The binder covers a mixed surface on a tail fiber assembly protein from Serratia. A short stretch of strand and the neighboring helix and loops present hydrophobic side chains, among them valine, methionine and tryptophan, with charged and polar groups alongside.

Target sequence: MKHLKKLKQYIPDNPALGVTVSYLCDEDGNDWYEKQKEFSPATVKIAYNKNGVVVAVSNDVSMLWPINLSVVELSLNEIPSNLSDSGDWVFDGLMLISRKYTDDECRNKAEKKKAQLIEDAYYLMKPLELADKHQMSTAEEKQKLVELEKYVVSLSRLETSSDQNIEWPVAP

The starting design is a 71-residue minibinder: SSEEFEELLGDEAKGKTNEEIHQLLQRKPAEVEEDEEMMRIAQRVYAQFLRELRAKGLPLILDNGIHVIEN

Structure prediction before any mutation:
Amino acid sequence: MKHLKKLKQYIPDNPALGVTVSYLCDEDGNDWYEKQKEFSPATVKIAYNKNGVVVAVSNDVSMLWPINLSVVELSLNEIPSNLSDSGDWVFDGLMLISRKYTDDECRNKAEKKKAQLIEDAYYLMKPLELADKHQMSTAEEKQKLVELEKYVVSLSRLETSSDQNIEWPVAP
Amino acid sequence: SSEEFEELLGDEAKGKTNEEIHQLLQRKPAEVEEDEEMMRIAQRVYAQFLRELRAKGLPLILDNGIHVIEN
């Protein structure tokens, strides 16, 4: 298992890729560009922050820019099937575990999701509203607009003060 | 520089001033922790940008030390 801890920007004595390139090294002084070759193409690479939160996932280590992060490779059998860079996963030094959130964090996440879904719906509604205003709507477009309007109303009435029991309306 | 990288990488950095982007990249470790979402977005945008460069066969070295290794 290749593992580079606490990558930081540095200036190498002999910059192999040129003086205009930003370089990273781990806490042992290993150069990021040189060490990439030691990662297996068959593993999954994760970048995690100082609290262990996974912030990036890639099969190709060269796709990461892990400034102020650590990078570890894991075999496929060590990877949860739903692993993502959503902030829901933590590397504890041995394995990936689900992140635990406080009640306030859960509420804030729900509020952000609600606001984003409403914004997405308004974006889709705008052309449909303009088409209706100018008598250019098809019957399907008029129906879609009604469905989006009902969806936004349902979202606006959702209570986000409770934690996991939120029933999110289905986007039309 | 890192500011140019953020501006090249996409919509999540769009509309931010160079000073704001610079401050995000120079923030204390505790402040970096508070911006986990921005770091996740930056990594996704960075990876997508590299995929597009590789698909086009363009060798590019960015100011922040990233280059396309090969076609």
């Amino acid at each position: 298992m290749k593992h580079l801890k606490k990558l930081k920007q540095y200036i190498p004595d002999n910059p192999a890729l040129g003086v205009t390139v930003s370089y990273l090294c781990d806490e042992d002084g290993n150069d990021w560009y040189e060490k990439q070759k030691e990662f297996s193409p068959a593993t999954v690479k994760i970048a995690y922050n100082k609290n262990g939160v996974v912030v990036a996932v890639s099969n190709d280590v060269s796709m990461l820019w892990p400034i102020n992060l650590s990078v570890v490779e894991l075999s496929l059998n060590e990877i949860p099937s739903n692993l993502s860079d959503s902030g829901d996963w933590v590397f504890d030094g041995l394995m990936l575990i689900s992140r635990k959130y406080t009640d306030d964090e859960c509420r804030n996440k729900a509020e952000k999701k609600k606001a984003q879904l409403i914004e997405d719906a308004y974006y889709l509604m705008k052309p449909l509203e303009l088409a209706d205003k100018h008598q250019m709507s098809t019957a399907e477009e008029k129906q879609k607009l009604v469905e989006l309007e009902k969806y936004v109303v349902s979202l606006s009435r959702l209570e986000t003060s409770s934690d996991q029991n939120i029933e999110w309306p289905v986007a039309p | 520089s890192s500011e140019e990288f953020e501006e090249l990488l996409g919509d999540e950095a769009k509309g931010k001033t160079n000073e704001e982007i610079h401050q995000l990249l120079q923030r204390k470790p505790a402040e970096v922790e508070e911006d986990e979402e921005m770091m996740r977005i930056a990594q996704r945008v960075y990876a997508q940008f590299l995929r597009e460069l590789r698909a086009k066969g363009l060798p590019l070295i960015l100011d922040n030390g990233i280059h396309v290794i090969e076609n």

All structures and effects on binding here are computed, so they are plausible estimates rather than measurements. At the start, the binder's third helix supplies most of the contacts. Each round edits the working design, the best binder so far, and is compared with it.

## Round 1: Met39

Met39, in the binder's third helix, rests against target Val55 and Leu69. Editing Met39 to Ala leaves predicted binding about the same, and the starting design stays. Alanine still reaches target Val55 but loses Leu69, and the binder shifts. The long side chain appears dispensable here.

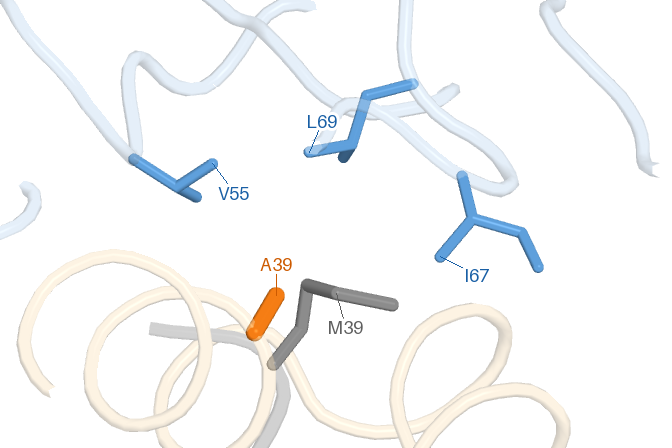
Met39 to Ala, with the old side chain in gray, the new one in orange, and target Val55, Ile67 and Leu69 in blue. In every panel, a dashed line is a polar contact in that particular model; the text counts only contacts that most of the models share.

## Round 2: Asp63

Asp63 to Ile alters a loop residue with no consistent target contact. The edit is computed to be neutral and is dropped. Although the binder shifts, isoleucine finds no partner either, which probably explains why the added hydrophobicity brings nothing.

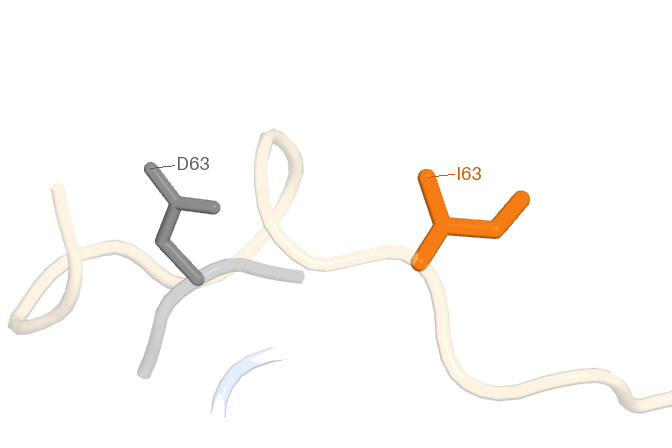
Asp63 to Ile, with the old binder overlaid on the new pose and no target residue close enough to draw.

## Round 3: Glu36, Glu37 and Arg40

The third helix takes Glu36 to Gln, Glu37 to Ser and Arg40 to Asn. Glu36 touches target Val53 and forms a salt bridge with Arg99, while Glu37 pairs with target Lys112. Arg40 lies across target Val55, Ser86 and Gly87 and hydrogen-bonds to the Asp85 backbone, close to the like charge of Arg99.

The variant is a far poorer predicted binder and is discarded. It cannot be placed reliably on the target. Losing charge pairs and arginine's reach is a plausible cause, but the edits cannot be judged separately.

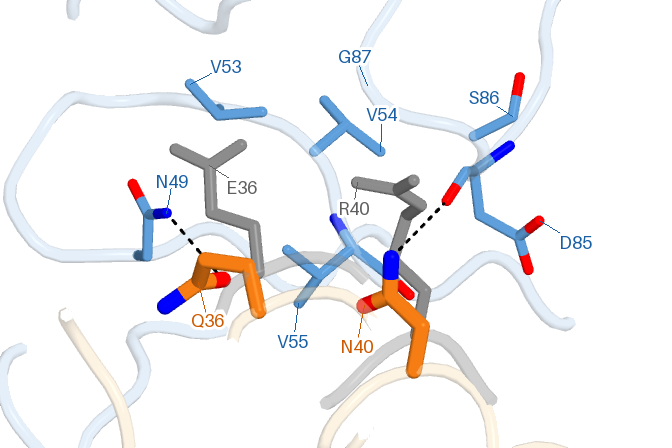
Arg40 to Asn and Glu36 to Gln, near target Val53, Val55, Asp85, Ser86 and Gly87.

## Round 4: Ile66

Ile66 to Asp puts a charge in place of a loop side chain that leans on target Trp65. This is expected to enhance affinity greatly, and Asp66 enters the working design.

The aspartate makes no lasting contact. Instead the binder repositions: its Glu33 meets target Asn68, Glu34 pairs with target Lys50, and Gln43 reaches target Leu69, while some packing on target Met63 and Leu64 disappears. The gain may come from this new seating, though the contacts do not show why aspartate promotes it.

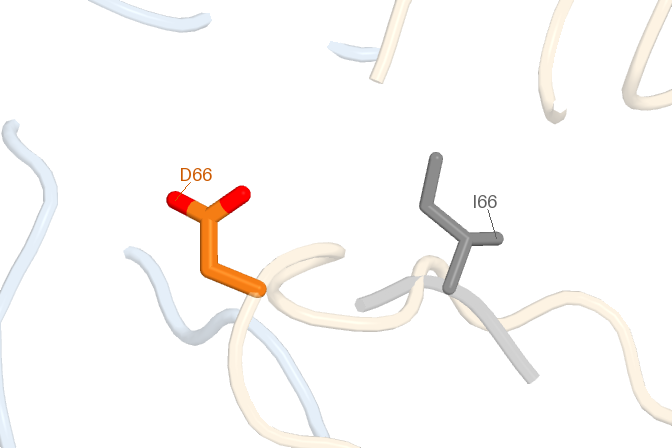
Ile66 to Asp, with the old binder overlaid on the new pose and no target residue within drawing range.

## Round 5: Ile61

In the working design, loop residue Ile61 sits against target Val21 and Tyr33. Ile61 to Pro is computed to be strongly unfavorable and is rejected. No dependable bound arrangement emerges. Proline restricts the backbone and lacks an amide hydrogen, so it may distort the loop.

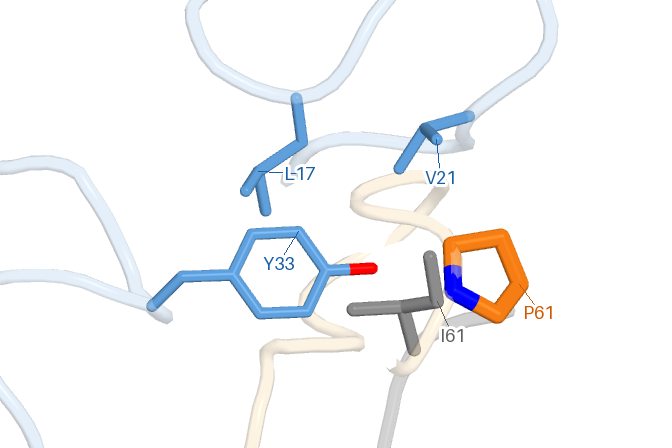
Ile61 to Pro, overlaid on the earlier pose beside target Leu17, Val21 and Tyr33.

## Round 6: Arg44

Arg44 to Asn replaces the third helix's salt bridge partner for target Asp85. The edit is expected to reduce affinity sharply, so Arg44 stays. The variant's position on the target becomes uncertain. Short, neutral asparagine cannot reproduce the charge pair, and because this edit stands alone, it points to Arg44 as an anchor.

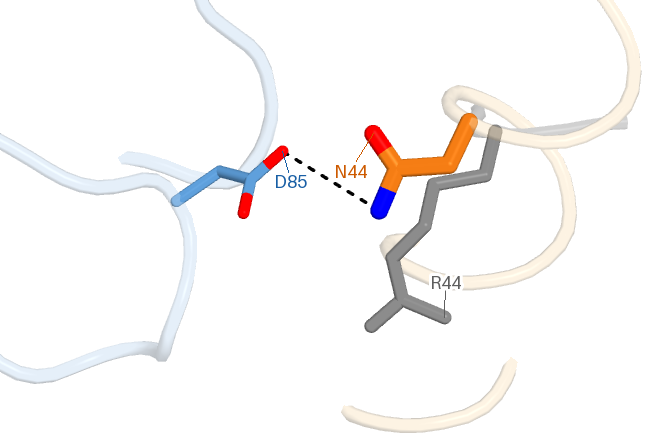
Arg44 to Asn beside target Asp85.

## Round 7: Glu34, Leu60 and Leu62

These loop edits are Glu34 to Asp, Leu60 to Thr and Leu62 to Gly. Glu34 pairs with target Lys50, and Leu60 touches target Met63. Leu62 contacts target Trp65, and its backbone hydrogen-bonds to target Ser22 and Tyr33.

The result is a poorer predicted binder, which is set aside. Asp34 preserves the salt bridge, but Thr60 disengages and Gly62 only grazes target Gln36 and Ser62 as the binder moves. Lost loop contacts may outweigh the packing regained by binder Tyr46 and Ala47.

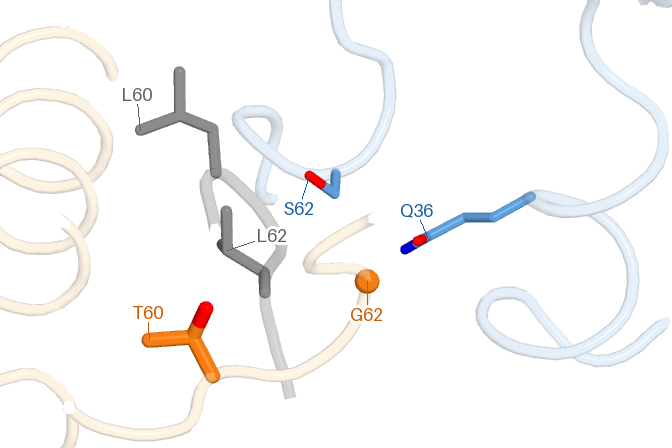
Leu62 to Gly and Leu60 to Thr, with the old binder overlaid on the new pose near target Gln36 and Ser62.

## Round 8: Pro29, Met39 and Leu62

Pro29 to Ala and Met39 to Gln now accompany Leu62 to Gly. Pro29, in the second helix, brushes target Asn68, and Met39 contacts target Asn49 and Leu69. Leu62 engages target Ser22, Tyr33 and Trp65 as before.

This combination is a far better predicted binder, and all three edits join the working design. Gln39 hydrogen-bonds to target Asn49 and lies against Val55, whereas Ala29 and Gly62 make only glancing contact. The second helix settles onto the target, bringing binder Gln26 to target Trp65 and binder Ala30 to target Ile67, while the loop around binder Leu60 loses packing. That exchange may explain the gain, but no single edit can be credited.

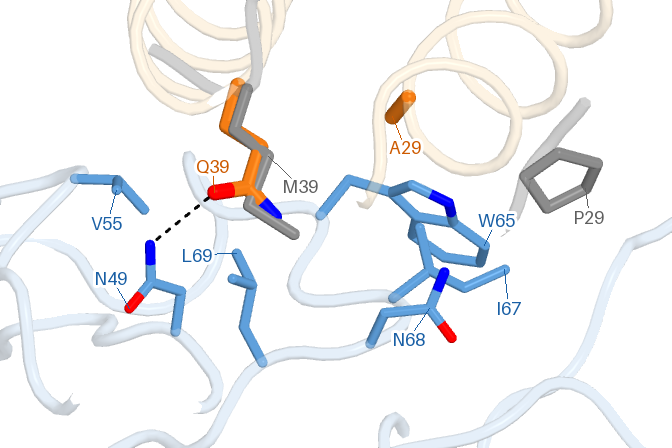
Met39 to Gln and Pro29 to Ala, among target Asn49, Val55, Trp65, Ile67, Asn68 and Leu69.

## Round 9: Glu33, Glu34 and Ile61

The loops receive Glu33 to Gln, Glu34 to Phe and Ile61 to Lys. Glu33 pairs with target Lys8 and hydrogen-bonds to Asn68, Glu34 pairs with target Lys50, and Ile61 touches target Val21.

Predicted affinity hardly moves, and none is kept. Gln33 retains the bond to target Asn68, while Phe34 and Lys61 merely skim the surface. The lost salt bridges seem to contribute little. Tolerance of Lys61 also suggests that proline's earlier cost involved the backbone, although the surrounding design has since changed.

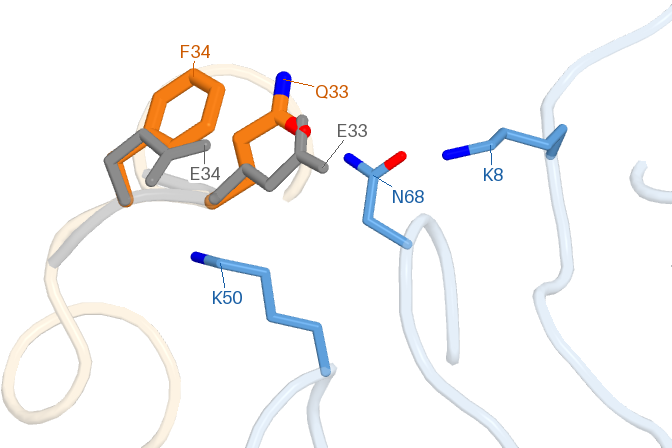
Glu33 to Gln and Glu34 to Phe, with target Lys8, Lys50 and Asn68.

## Round 10: Arg54

Arg54, on the third helix, forms a salt bridge with target Asp60 and a hydrogen bond with Ser62. Reversing its charge, Arg54 to Glu, is computed to make little difference, and the working design stands. Glu54 gives up those bonds and just brushes target Met63. Perhaps competition from water makes them worth little.

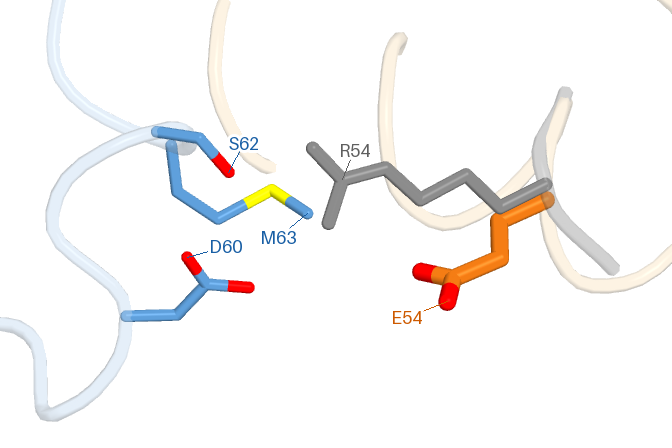
Arg54 to Glu near target Asp60, Ser62 and Met63.

## Round 11: Gln39

Gln39 to Ser shortens the helix side chain that bonds to target Asn49 and touches Val55. The variant is an equivalent predicted binder and is not adopted. Serine makes no persistent contact. Together with the earlier alanine, this suggests that position 39 is permissive and that its hydrogen bond is not essential.

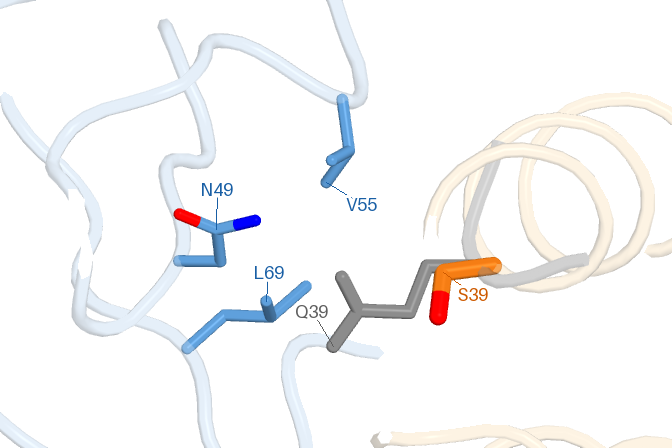
Gln39 to Ser, with target Asn49, Val55 and Leu69.

## Round 12: Gln26, Arg40 and Tyr46

Gln26 to Phe, Arg40 to Tyr and Tyr46 to Val span the second and third helices. Gln26 touches target Trp65, Arg40 bridges target Val55 and the Asp85 loop, and Tyr46 covers target Met63, Leu64 and Trp65.

Together they are computed to be highly unfavorable and are dropped. Phe26 still meets target Trp65. Tyr40 keeps some packing but lacks the backbone hydrogen bond, and Val46 scarcely reaches the surface. Either loss could contribute.

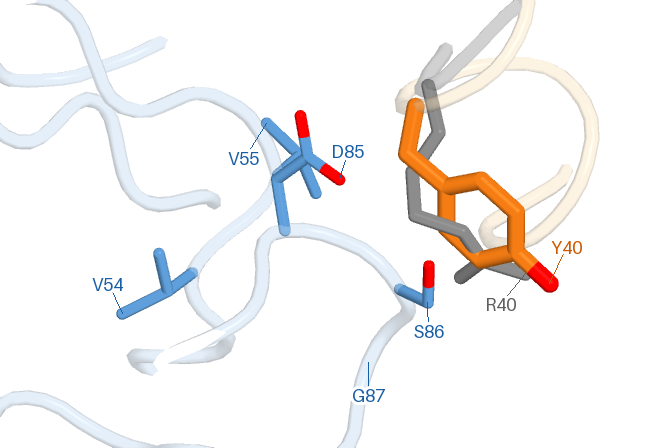
Arg40 to Tyr, with target Val54, Val55, Asp85, Ser86 and Gly87.

## Round 13: Arg40, Tyr46 and Asn64

Arg40 to Glu and Tyr46 to Leu alter the same helix contacts, while Asn64 to Pro changes a loop residue with no regular target partner. Expected affinity falls steeply, and the edits are rejected.

Glu40 touches target Val55 and Ser86 and bonds to the backbone of Gly87 instead of Asp85. Leu46 keeps only target Trp65. Any relief from repulsion by target Arg99 apparently fails to offset the other changes.

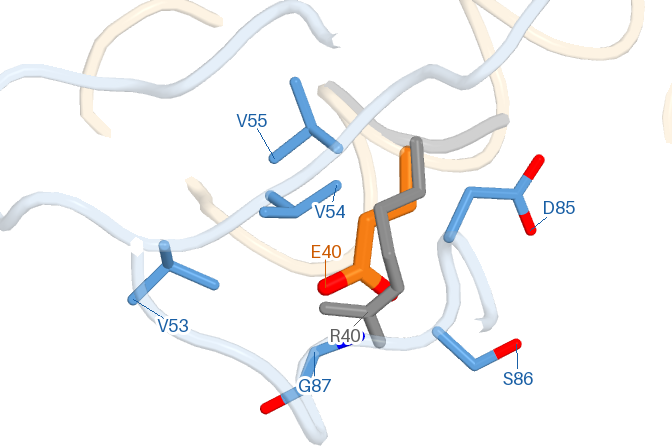
Arg40 to Glu beside target Val53, Val55, Asp85, Ser86 and Gly87.

## Round 14: Gln43

Gln43 to Arg changes a third-helix residue that sits against target Ala56 and Leu69 and bonds to the Trp65 backbone. Computed binding is essentially unchanged, so Gln43 remains. Arginine preserves these contacts and adds a bond to the backbone of target Ile67. The cost of stripping water from its charge may cancel that benefit.

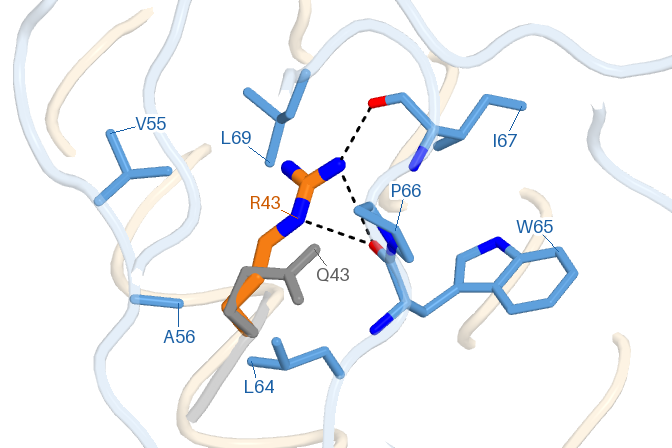
Gln43 to Arg among target Ala56, Trp65, Ile67 and Leu69.

## Round 15: Gln23

Gln23, in the second helix, hydrogen-bonds to the backbone of target Thr20. Gln23 to Tyr is expected to leave affinity much as it is and is not retained. The ring lies against target Val21 and Ser22, while binder Glu19 and Gln26 gain hydrogen bonds nearby. This looks like an even trade of interactions.

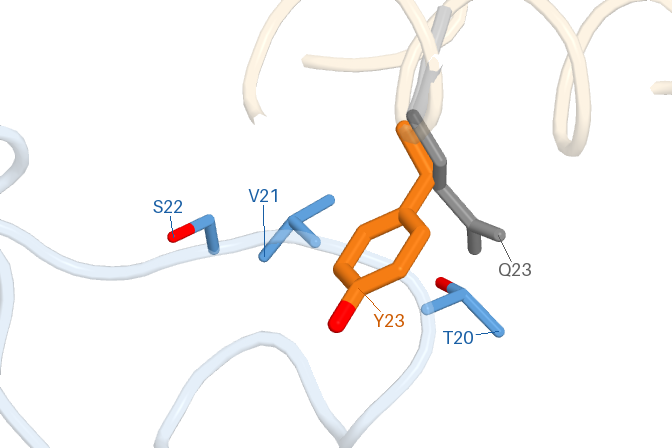
Gln23 to Tyr, with target Thr20, Val21 and Ser22.

## Round 16: Ala29, Arg40 and Gln43

The edits are Ala29 to Trp, Arg40 to Leu and Gln43 to Met. Ala29 lightly contacts target Trp65 and Ile67. Arg40 and Gln43 combine packing with bonds to the target backbone at Asp85 and Trp65, respectively.

A much poorer predicted binder results, and it is discarded. Trp29 rests on target Ile67, and Leu40 and Met43 retain much of the packing, but their side chains cannot make those backbone bonds. Binder Ala30, Tyr46 and Arg54 also lose contacts. Missing hydrogen bonds, tryptophan's bulk, or both may be responsible.

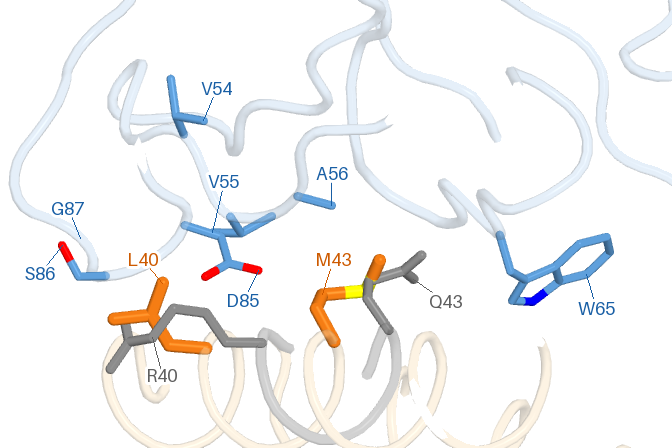
Arg40 to Leu and Gln43 to Met, near target Val55, Ala56, Trp65, Asp85 and Ser86.

## What the target wants

The best design comes from round 8 and carries Pro29 to Ala, Met39 to Gln, Leu62 to Gly and Ile66 to Asp. It is a far better predicted binder than the start, with a confidently modelled interface.

Final sequence: SSEEFEELLGDEAKGKTNEEIHQLLQRKAAEVEEDEEMQRIAQRVYAQFLRELRAKGLPLIGDNGDHVIEN

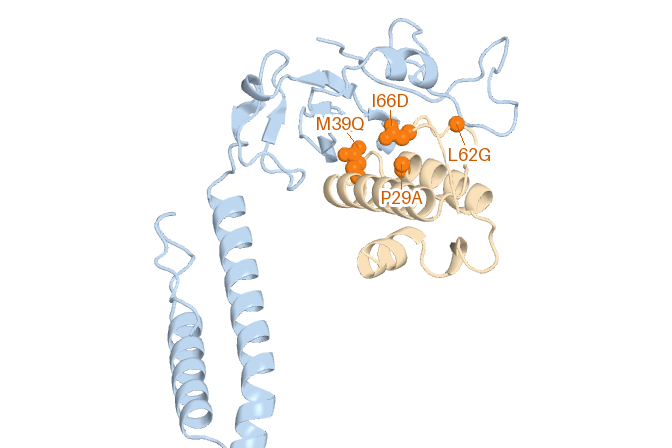
The final complex, with the target pale blue, the binder pale orange, and side chains that differ from the start as orange spheres.

The predictions favor a third helix that combines packing with well-placed polar groups. The clearest case is binder Arg44, whose long, positive side chain pairs with target Asp85. They also appear to favor Arg40 reaching the same target loop and a large aromatic, Tyr46, over target Met63 to Trp65, although these positions change only alongside others. At binder position 43, a long hydrogen-bond donor, glutamine or arginine, suits the target's exposed backbone.

Around this core, the favored design has aspartate at binder position 66 and a second helix lying against target Trp65 and Ile67, with small alanines at 29 and 30. Binder positions 23, 33, 34, 39, 54 and 63 tolerate the substitutions seen in the neutral rounds. The predictions argue against proline at 61, against a short neutral residue at 44, and against combinations that remove Arg40 while shrinking Tyr46 or making position 43 hydrophobic.